The target is a DRBM domain-containing protein from Agaricomycetidae.

Target sequence: MAVLQRKNRSDALSWNESTGGPGHAPIWTCKCKIEGEVKGVGTAAHKQDARNIAAEEALKALIDSGWS

Starting nanobody, numbered sequentially along the chain: QVQLVETGGGLVQTGGSLRLSCKASGRTSDIYIMGWFRQAPGKERDFVAKIAVLRGSTTYADSVKGRFTISRDNASNMVYLLMNNLKPEDTAVYYCAAAVVIIESPTRGRITDYWGQGTQVTVSS

Backbone model:
Amino acid sequence: MAVLQRKNRSDALSWNESTGGPGHAPIWTCKCKIEGEVKGVGTAAHKQDARNIAAEEALKALIDSGWS
Amino acid sequence: QVQLVETGGGLVQTGGSLRLSCKASGRTSDIYIMGWFRQAPGKERDFVAKIAVLRGSTTYADSVKGRFTISRDNASNMVYLLMNNLKPEDTAVYYCAAAVVIIESPTRGRITDYWGQGTQVTVSS
């Protein structure tokens, strides 16, 4: 079907990062939203690890629920 | 831009096998899923199989589980669909697809899909 060779989805991705946790060991939380719904949450001692966990969870949700 | 080219379609008898190939080219580093869909005459395009690029996890439509296998070559941007025990109802145009993440800012992005031109698979009785 040539008309569907390329289609831009309106699936918006957004993410944010925040810190919390006790004492001198902050805990990072990253949330990844797809179409406004949280689909991935990562919590880790390091910001990049939290981001990677959130991204992996969100992508798993896309794989599991998308393209079906 | 990502371009996808399918090969390997053809005519096969019931019970036979075919292997489809898809080569991705262009800006392929942003692809996170590759997969296959199919469209029979008069029907909507249906999901067949997908493989996650980073982790290699696979998902199949119920109608093809146990008969079809999707795989990816780590050294290339090639994805394959091995189709065994083919049935007349598997007759369709098979499309390769790739899902790509586009980062638009430090906090936002979007997902877009690319599609190949399709390759015909015909399973005769």
């Amino acid at each position: 079907m040539a008309v569907l060779q390329r289609k831009n989805r309106s699936d918006a991705l957004s993410w944010n990062e925040s810190t919390g946790g006790p004492g001198h060991a902050p805990i990072w939380t990253c949330k990844c939203k797809i179409e406004g719904e949280v689909k991935g949450v990562g919590t880790a001692a390091h910001k990049q690890d939290a981001r990677n966990i959130a991204a992996e969870e969100a992508l798993k949700a896309l794989i599991d629920s998308g393209w079906s | 831009q990502v371009q996808l080219v399918e090969t390997g379609g053809g005519l096969v008898q019931t019970g036979g096998s075919l292997r489809l190939s898809c080569k991705a080219s262009g800006r392929t580093s942003d692809i996170y899923i590759m997969g296959w869909f199919r469209q029979a005459p008069g029907k909507e395009r249906d999901f067949v199989a997908k493989i996650a690029v980073l982790r290699g996890s696979t998902t199949y439509a119920d109608s093809v589980k146990g008969r079809f296998t999707i795989s990816r070559d780590n050294a290339s941007n090639m994805v394959y669909l091995l189709m065994n025990n083919l049935k007349p109802e598997d007759t369709a145009v098979y499309y390769c697809a790739a899902a790509v993440v586009i980062i638009e800012s430090p906090t936002r992005g979007r997902i877009t899909d690319y599609w190949g031109q399709g390759t015909q698979v015909t399973v005769s009785s």

All structures and binding effects here are computed predictions, with no experimental measurement behind them.

## Variant 1: positions 109, 113 and 114

The call for glycine 109 to serine, aspartate 113 to proline and tyrosine 114 to threonine is that predicted binding goes down. No reliable pose emerges. In the starting binder, Gly109 pairs its backbone with target Leu13, Asp113 engages target Arg9 and Trp67, and Tyr114 rests on target Arg6. Proline cannot keep the aspartate's salt bridge to Arg9, though any of these CDR3 changes could be responsible.

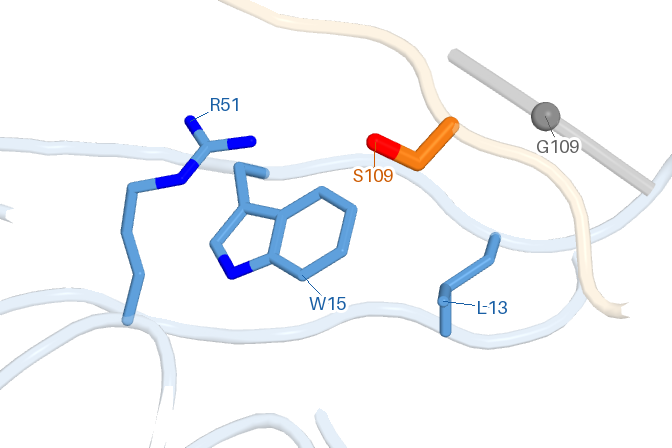
Glycine 109 to serine near target Leu13, Trp15 and Arg51, with the old side chain gray, the new orange and target residues blue. Dashes in these pictures mark polar contacts in a single prediction; the text goes by what most predictions agree on, which may be fewer bonds.

## Variant 2: positions 32 and 107

It seems that tyrosine 32 to aspartate with threonine 107 to tryptophan is unfavorable to predicted binding, leaving the pose uncertain. Binder Tyr32 originally covers target Leu59 and Leu62, a hydrophobic patch that probably suits a carboxylate poorly. Tryptophan might also disturb the backbone pairing between binder Thr107 and target Trp15.

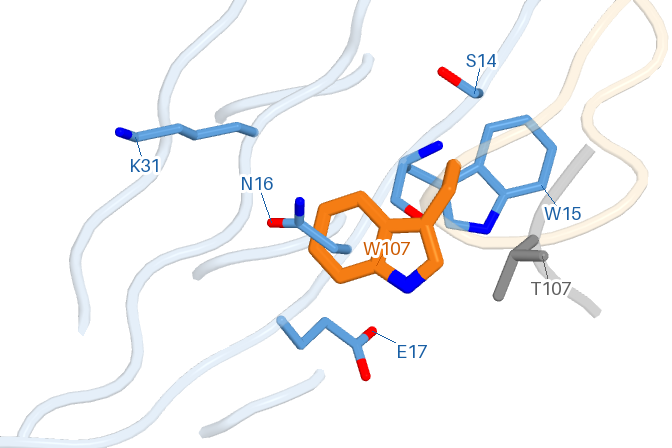
Threonine 107 to tryptophan, overlaid on the earlier pose near target Ser14, Trp15 and Glu17.

## Variant 3: position 54

What leucine 54 to valine produces is essentially unaltered predicted binding. Neither side chain makes lasting contact with the target in this pose, and the starting design remains the current lead.

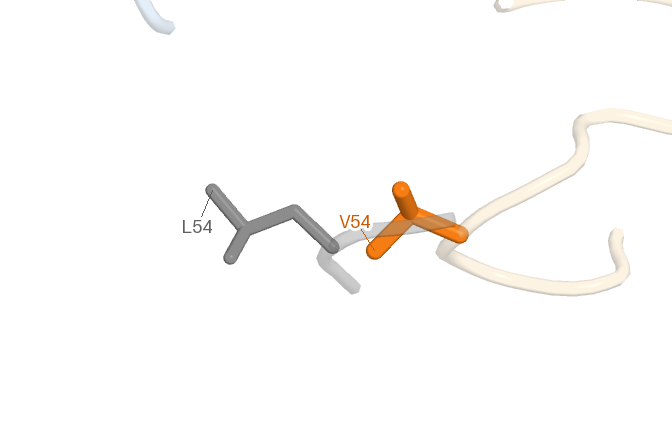
Leucine 54 to valine, with no target residue near enough to draw.

## Variant 4: position 101

For modelled binding, valine 101 to isoleucine is beneficial, and the variant becomes the current lead. Valine touches only target Leu13, while isoleucine also reaches Ala55 and Leu59 on the target's helix. The extra carbon appears to fill hydrophobic space between strand and helix. Binder Lys50 also gains a salt bridge to target Asp64.

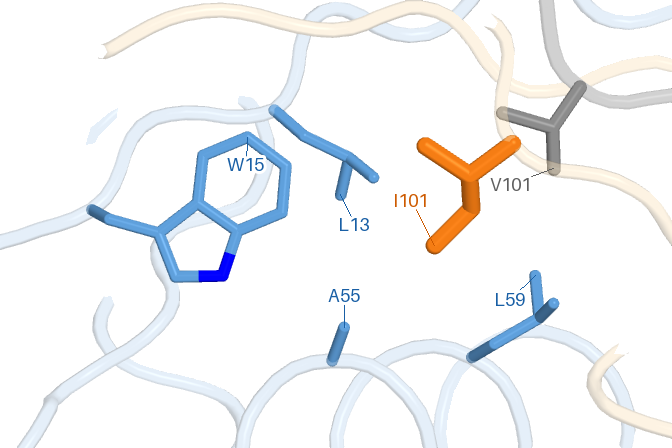
Valine 101 to isoleucine among target Leu13, Trp15, Ala55 and Leu59.

## Variant 5: positions 103, 107 and 111

Isoleucine 103 to tyrosine, threonine 107 to leucine and isoleucine 111 to phenylalanine give a binder predicted to be tighter than the current lead, and all are carried forward. Binder Tyr103 stays against target Trp15. Binder Leu107 keeps the backbone bond to Trp15 and adds packing on target Glu17. Binder Phe111 extends beyond target Leu13 and Leu59 to pack on Arg6, Asp11 and Leu62. Broader coverage plausibly explains the gain, but no single substitution can take the credit.

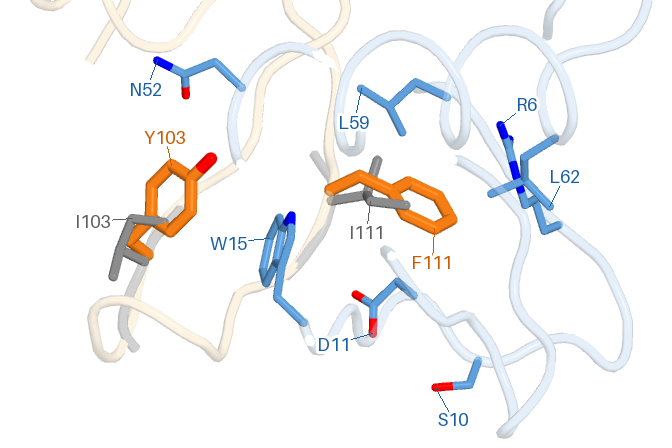
Isoleucine 111 to phenylalanine and isoleucine 103 to tyrosine, with target Arg6, Asp11, Trp15, Leu59 and Leu62.

## Variant 6: positions 32, 52 and 109

With tyrosine 32 to arginine, alanine 52 to isoleucine and glycine 109 to leucine applied, predicted binding is greatly reduced. The pose shifts. In the current lead, binder Tyr32 hydrogen-bonds to target Asn52 and lies along Ala55, Glu56 and Leu59, while binder Ala52 touches Glu56. Both replacements meet target Ile63 instead. Binder position 109 switches its backbone partner from target Leu13 to Asp11, suggesting that the strand pairing has slipped out of register.

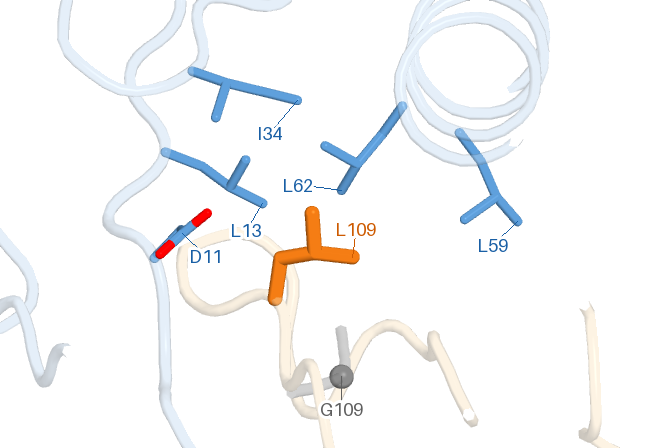
Glycine 109 to leucine near target Asp11 and Leu13, with the old binder overlaid on the new pose.

## Variant 7: position 107

The call for leucine 107 to serine is that computed binding falls. The backbone bond to target Trp15 survives, but packing on target Glu17 disappears. The leucine side chain therefore seems to contribute in its own right, and it stays.

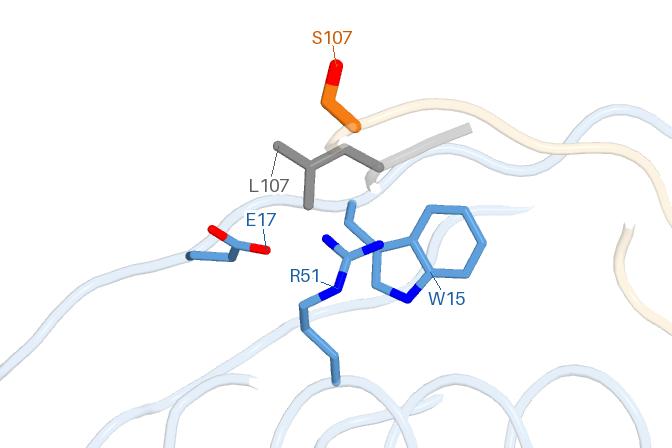
Leucine 107 to serine beside target Trp15, Glu17 and Arg51.

## Variant 8: position 111

Phenylalanine 111 to tyrosine seems favorable to predicted binding and joins the current lead. The residue keeps its backbone bond to target Asp11 and its packing on Asp11, Leu59 and Leu62, while losing Arg6 and Leu13. These contacts do not explain the gain. Later models of the lead restore Leu13 and show a hydrogen bond to the backbone of target Ser10, so the hydroxyl may help.

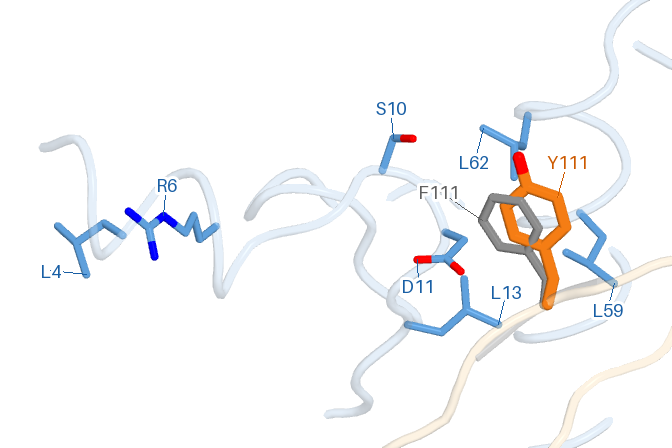
Phenylalanine 111 to tyrosine near target Ser10, Asp11, Leu59 and Leu62.

## Variant 9: positions 52 and 99

What alanine 52 to phenylalanine and alanine 99 to arginine produce is tighter predicted binding, and both enter the current lead. Binder Phe52 spans target Glu56 and Lys60, whereas alanine reaches only Glu56. The ring plausibly rests on the aliphatic stems of these charged residues. Binder Arg99 packs on target Trp67, as alanine does, and binder Phe47 and Lys50 gain contacts with that tryptophan. Either substitution could drive the improvement.

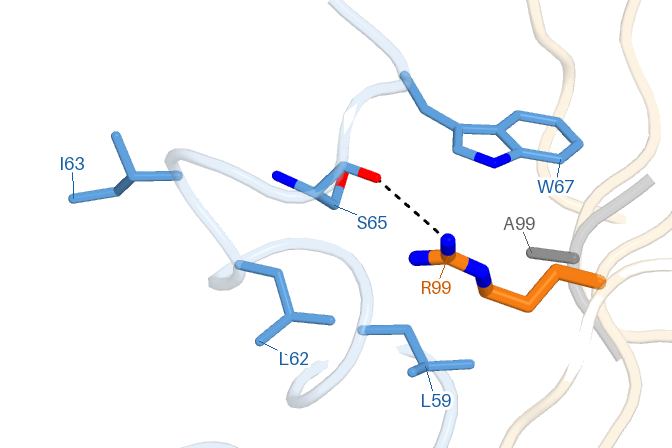
Alanine 99 to arginine near target Leu59, Leu62, Ile63 and Trp67.

## Variant 10: position 55

For modelled binding, arginine 55 to phenylalanine is very harmful, and no dependable pose is found. Binder Arg55 lies against target Glu56 and shares a backbone hydrogen bond with it. A flexible cation probably suits that acidic spot better than a rigid, nonpolar ring.

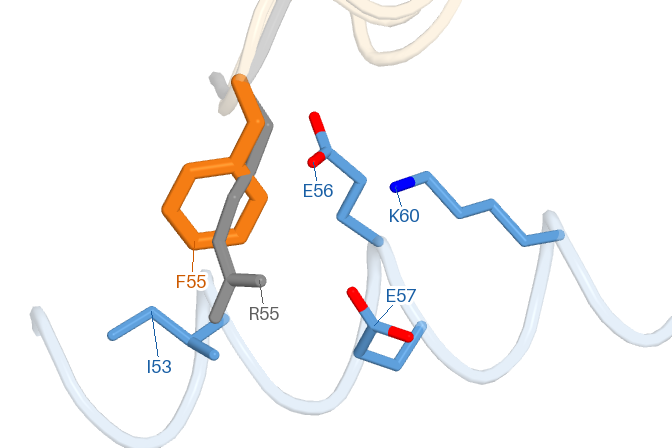
Arginine 55 to phenylalanine, overlaid on the earlier pose near target Ile53, Glu56, Glu57 and Lys60.

## Variant 11: position 57

Serine 57 to methionine gives a binder predicted to be much looser than the current lead. A hydrogen bond to target Lys60 gives way to simple packing. Far from the substitution, binder Glu104 loses its salt bridge to target Arg9. The small polar side chain may help seat the whole binder.

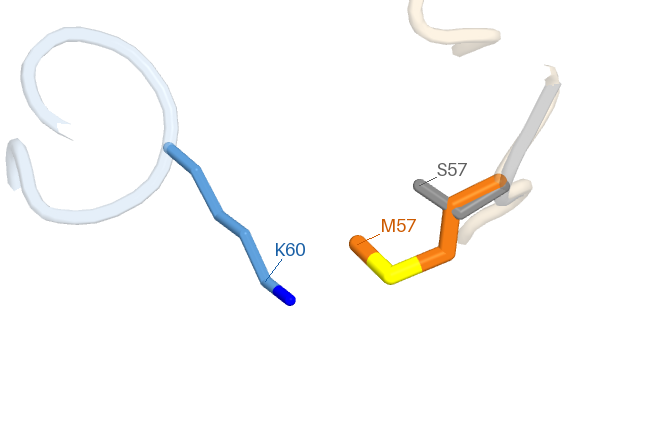
Serine 57 to methionine beside target Lys60, with the old binder overlaid on the new pose.

## Variant 12: positions 52, 55 and 113

With phenylalanine 52 to glutamate, arginine 55 to lysine and aspartate 113 to valine applied, binding is expected to drop sharply. The complex cannot be placed reliably. Glutamate would replace the ring with a like charge beside target Glu56, and valine cannot make the aspartate's hydrogen bond to target Trp67. Lysine preserves the charge at binder position 55, but its own effect is unknown.

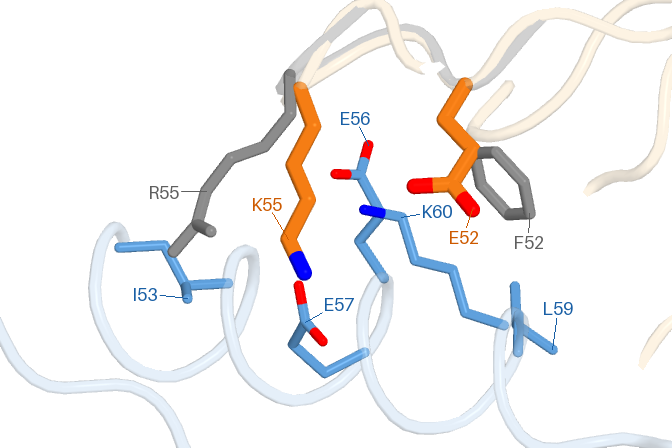
Phenylalanine 52 to glutamate and arginine 55 to lysine, overlaid on the earlier pose near target Glu56, Glu57 and Lys60.

## Variant 13: positions 32, 98 and 109

The call for tyrosine 32 to asparagine, alanine 98 to phenylalanine and glycine 109 to glutamate is that predicted binding is far down, with no convincing pose. Asparagine gives up the ring that covers the target's helix. Binder Ala98 only grazes target Trp67 and may lack room to grow, while glutamate could crowd the backbone pairing with target Leu13. Binder Tyr32 and Gly109 are never changed alone, so their importance remains an inference.

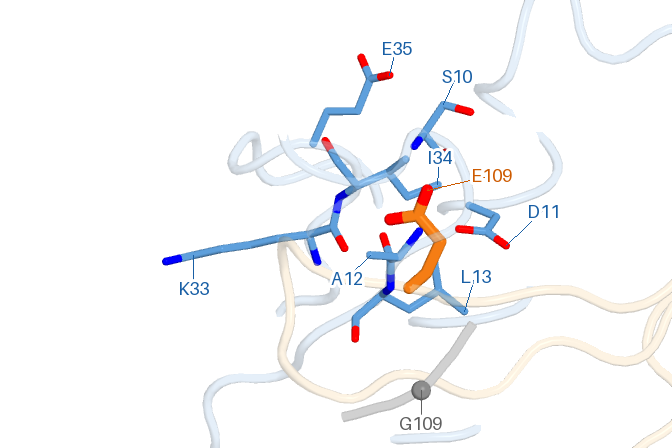
Glycine 109 to glutamate, overlaid on the earlier pose near target Asp11, Leu13 and Glu35.

## Variant 14: positions 108 and 111

It seems that arginine 108 to lysine with tyrosine 111 to isoleucine is inconsequential for predicted binding, so the current lead stands. Binder position 108 only brushes the target's strand either way. Binder Ile111 loses target Ser10 and Leu62 but retains Asp11, Leu13 and Leu59. A new salt bridge between binder Arg55 and target Glu56 may compensate. In this setting, an aromatic ring at 111 appears dispensable.

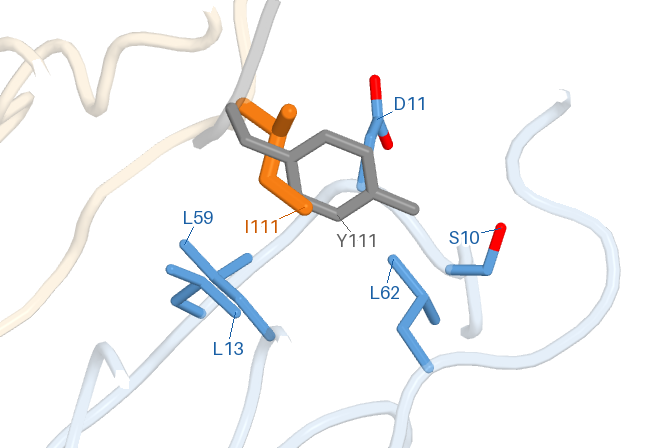
Tyrosine 111 to isoleucine near target Ser10, Asp11, Leu13, Leu59 and Leu62.

## Variant 15: positions 54 and 97

What leucine 54 to glutamate and alanine 97 to proline produce is much weaker predicted binding, without a trustworthy pose. Unlike in the starting design, binder Leu54 now packs on target Asn52, Ile53 and Glu56, where an added acid could be repelled. Binder Ala97 touches target Trp67, and proline might distort the base of CDR3.

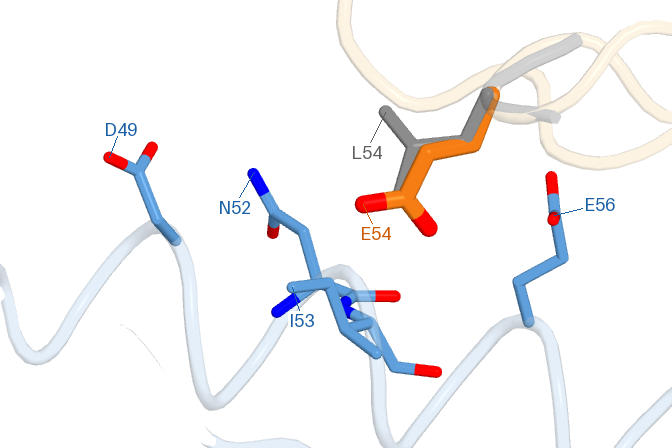
Leucine 54 to glutamate, overlaid on the earlier pose near target Asp49, Asn52, Ile53 and Glu56.

## Variant 16: position 52

For modelled binding, phenylalanine 52 to threonine is severely harmful, leaving the pose unresolved. Losing the ring's contact with target Glu56 and Lys60 probably matters, yet earlier leads dock with alanine here. Threonine's branching near the backbone may therefore add a penalty, which would also fit the isoleucine in variant 6.

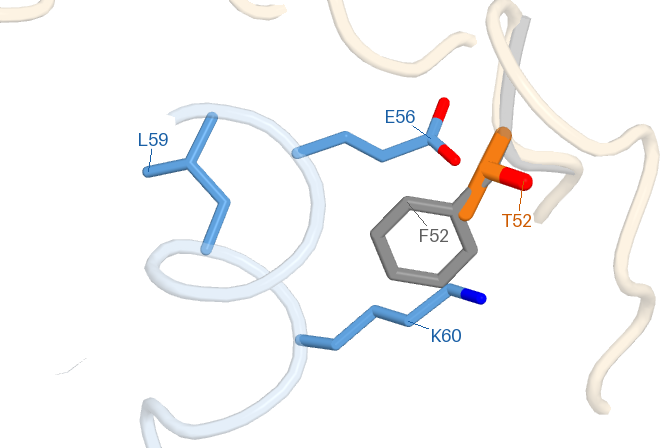
Phenylalanine 52 to threonine, overlaid on the earlier pose near target Glu56, Leu59 and Lys60.

## Variant 17: positions 99, 106 and 107

Arginine 99 to leucine, proline 106 to valine and leucine 107 to threonine give a binder predicted to be looser than the current lead. Binder Leu99 leaves target Trp67 for Leu4, Leu59 and Ile63, and binder Val106 gains a backbone hydrogen bond with target Arg51. Binder Thr107 keeps its backbone pairing but loses packing on target Trp15 and Glu17, echoing variant 7. Binder Ser57 also loses its bond to target Lys60. The new contacts apparently do not offset these losses.

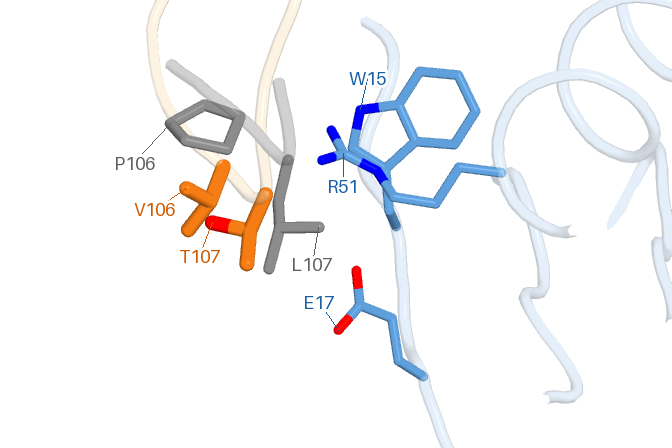
Leucine 107 to threonine and proline 106 to valine near target Trp15, Glu17 and Arg51.

## The best design and what the target wants

Variant 9 is the best overall, with a confidently modelled interface and far stronger predicted binding than the start. It carries Phe52, Arg99, Ile101, Tyr103, Leu107 and Tyr111.

Its sequence: QVQLVETGGGLVQTGGSLRLSCKASGRTSDIYIMGWFRQAPGKERDFVAKIFVLRGSTTYADSVKGRFTISRDNASNMVYLLMNNLKPEDTAVYYCAARVIIYESPLRGRYTDYWGQGTQVTVSS

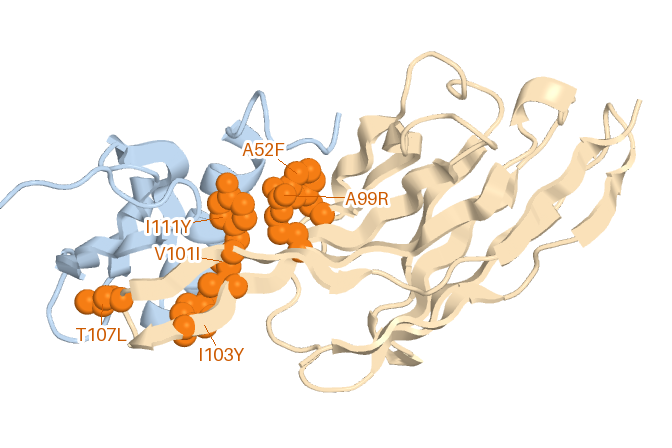
The whole final complex, with the target pale blue, the binder pale orange and side chains that differ from the start as orange spheres.

Along the target's strand, the predictions favor backbone pairing of binder positions 107, 109 and 111 with target Trp15, Leu13 and Asp11. Hydrophobic side chains reinforce it: isoleucine at 101, leucine at 107, and tyrosine or perhaps isoleucine at 111, with binder Tyr103 against Trp15. Glycine is the safest choice at 109.

On the target's helix from Asn52 to Lys60, they favor a binder with aromatic rings at 32 and 52, leucine at 54, arginine at 55 and a small hydrogen-bonding serine at 57. Target Trp67 is held by binder Ile33, Phe37, Phe47, Lys50, Ala97, Arg99 and Asp113, a set worth preserving.

Single substitutions argue against serine at binder position 107, threonine at 52, phenylalanine at 55 and methionine at 57. Combined variants suggest, less firmly, avoiding acids near target Glu56, prolines at the base of CDR3 and any replacement of binder Tyr32 or Gly109.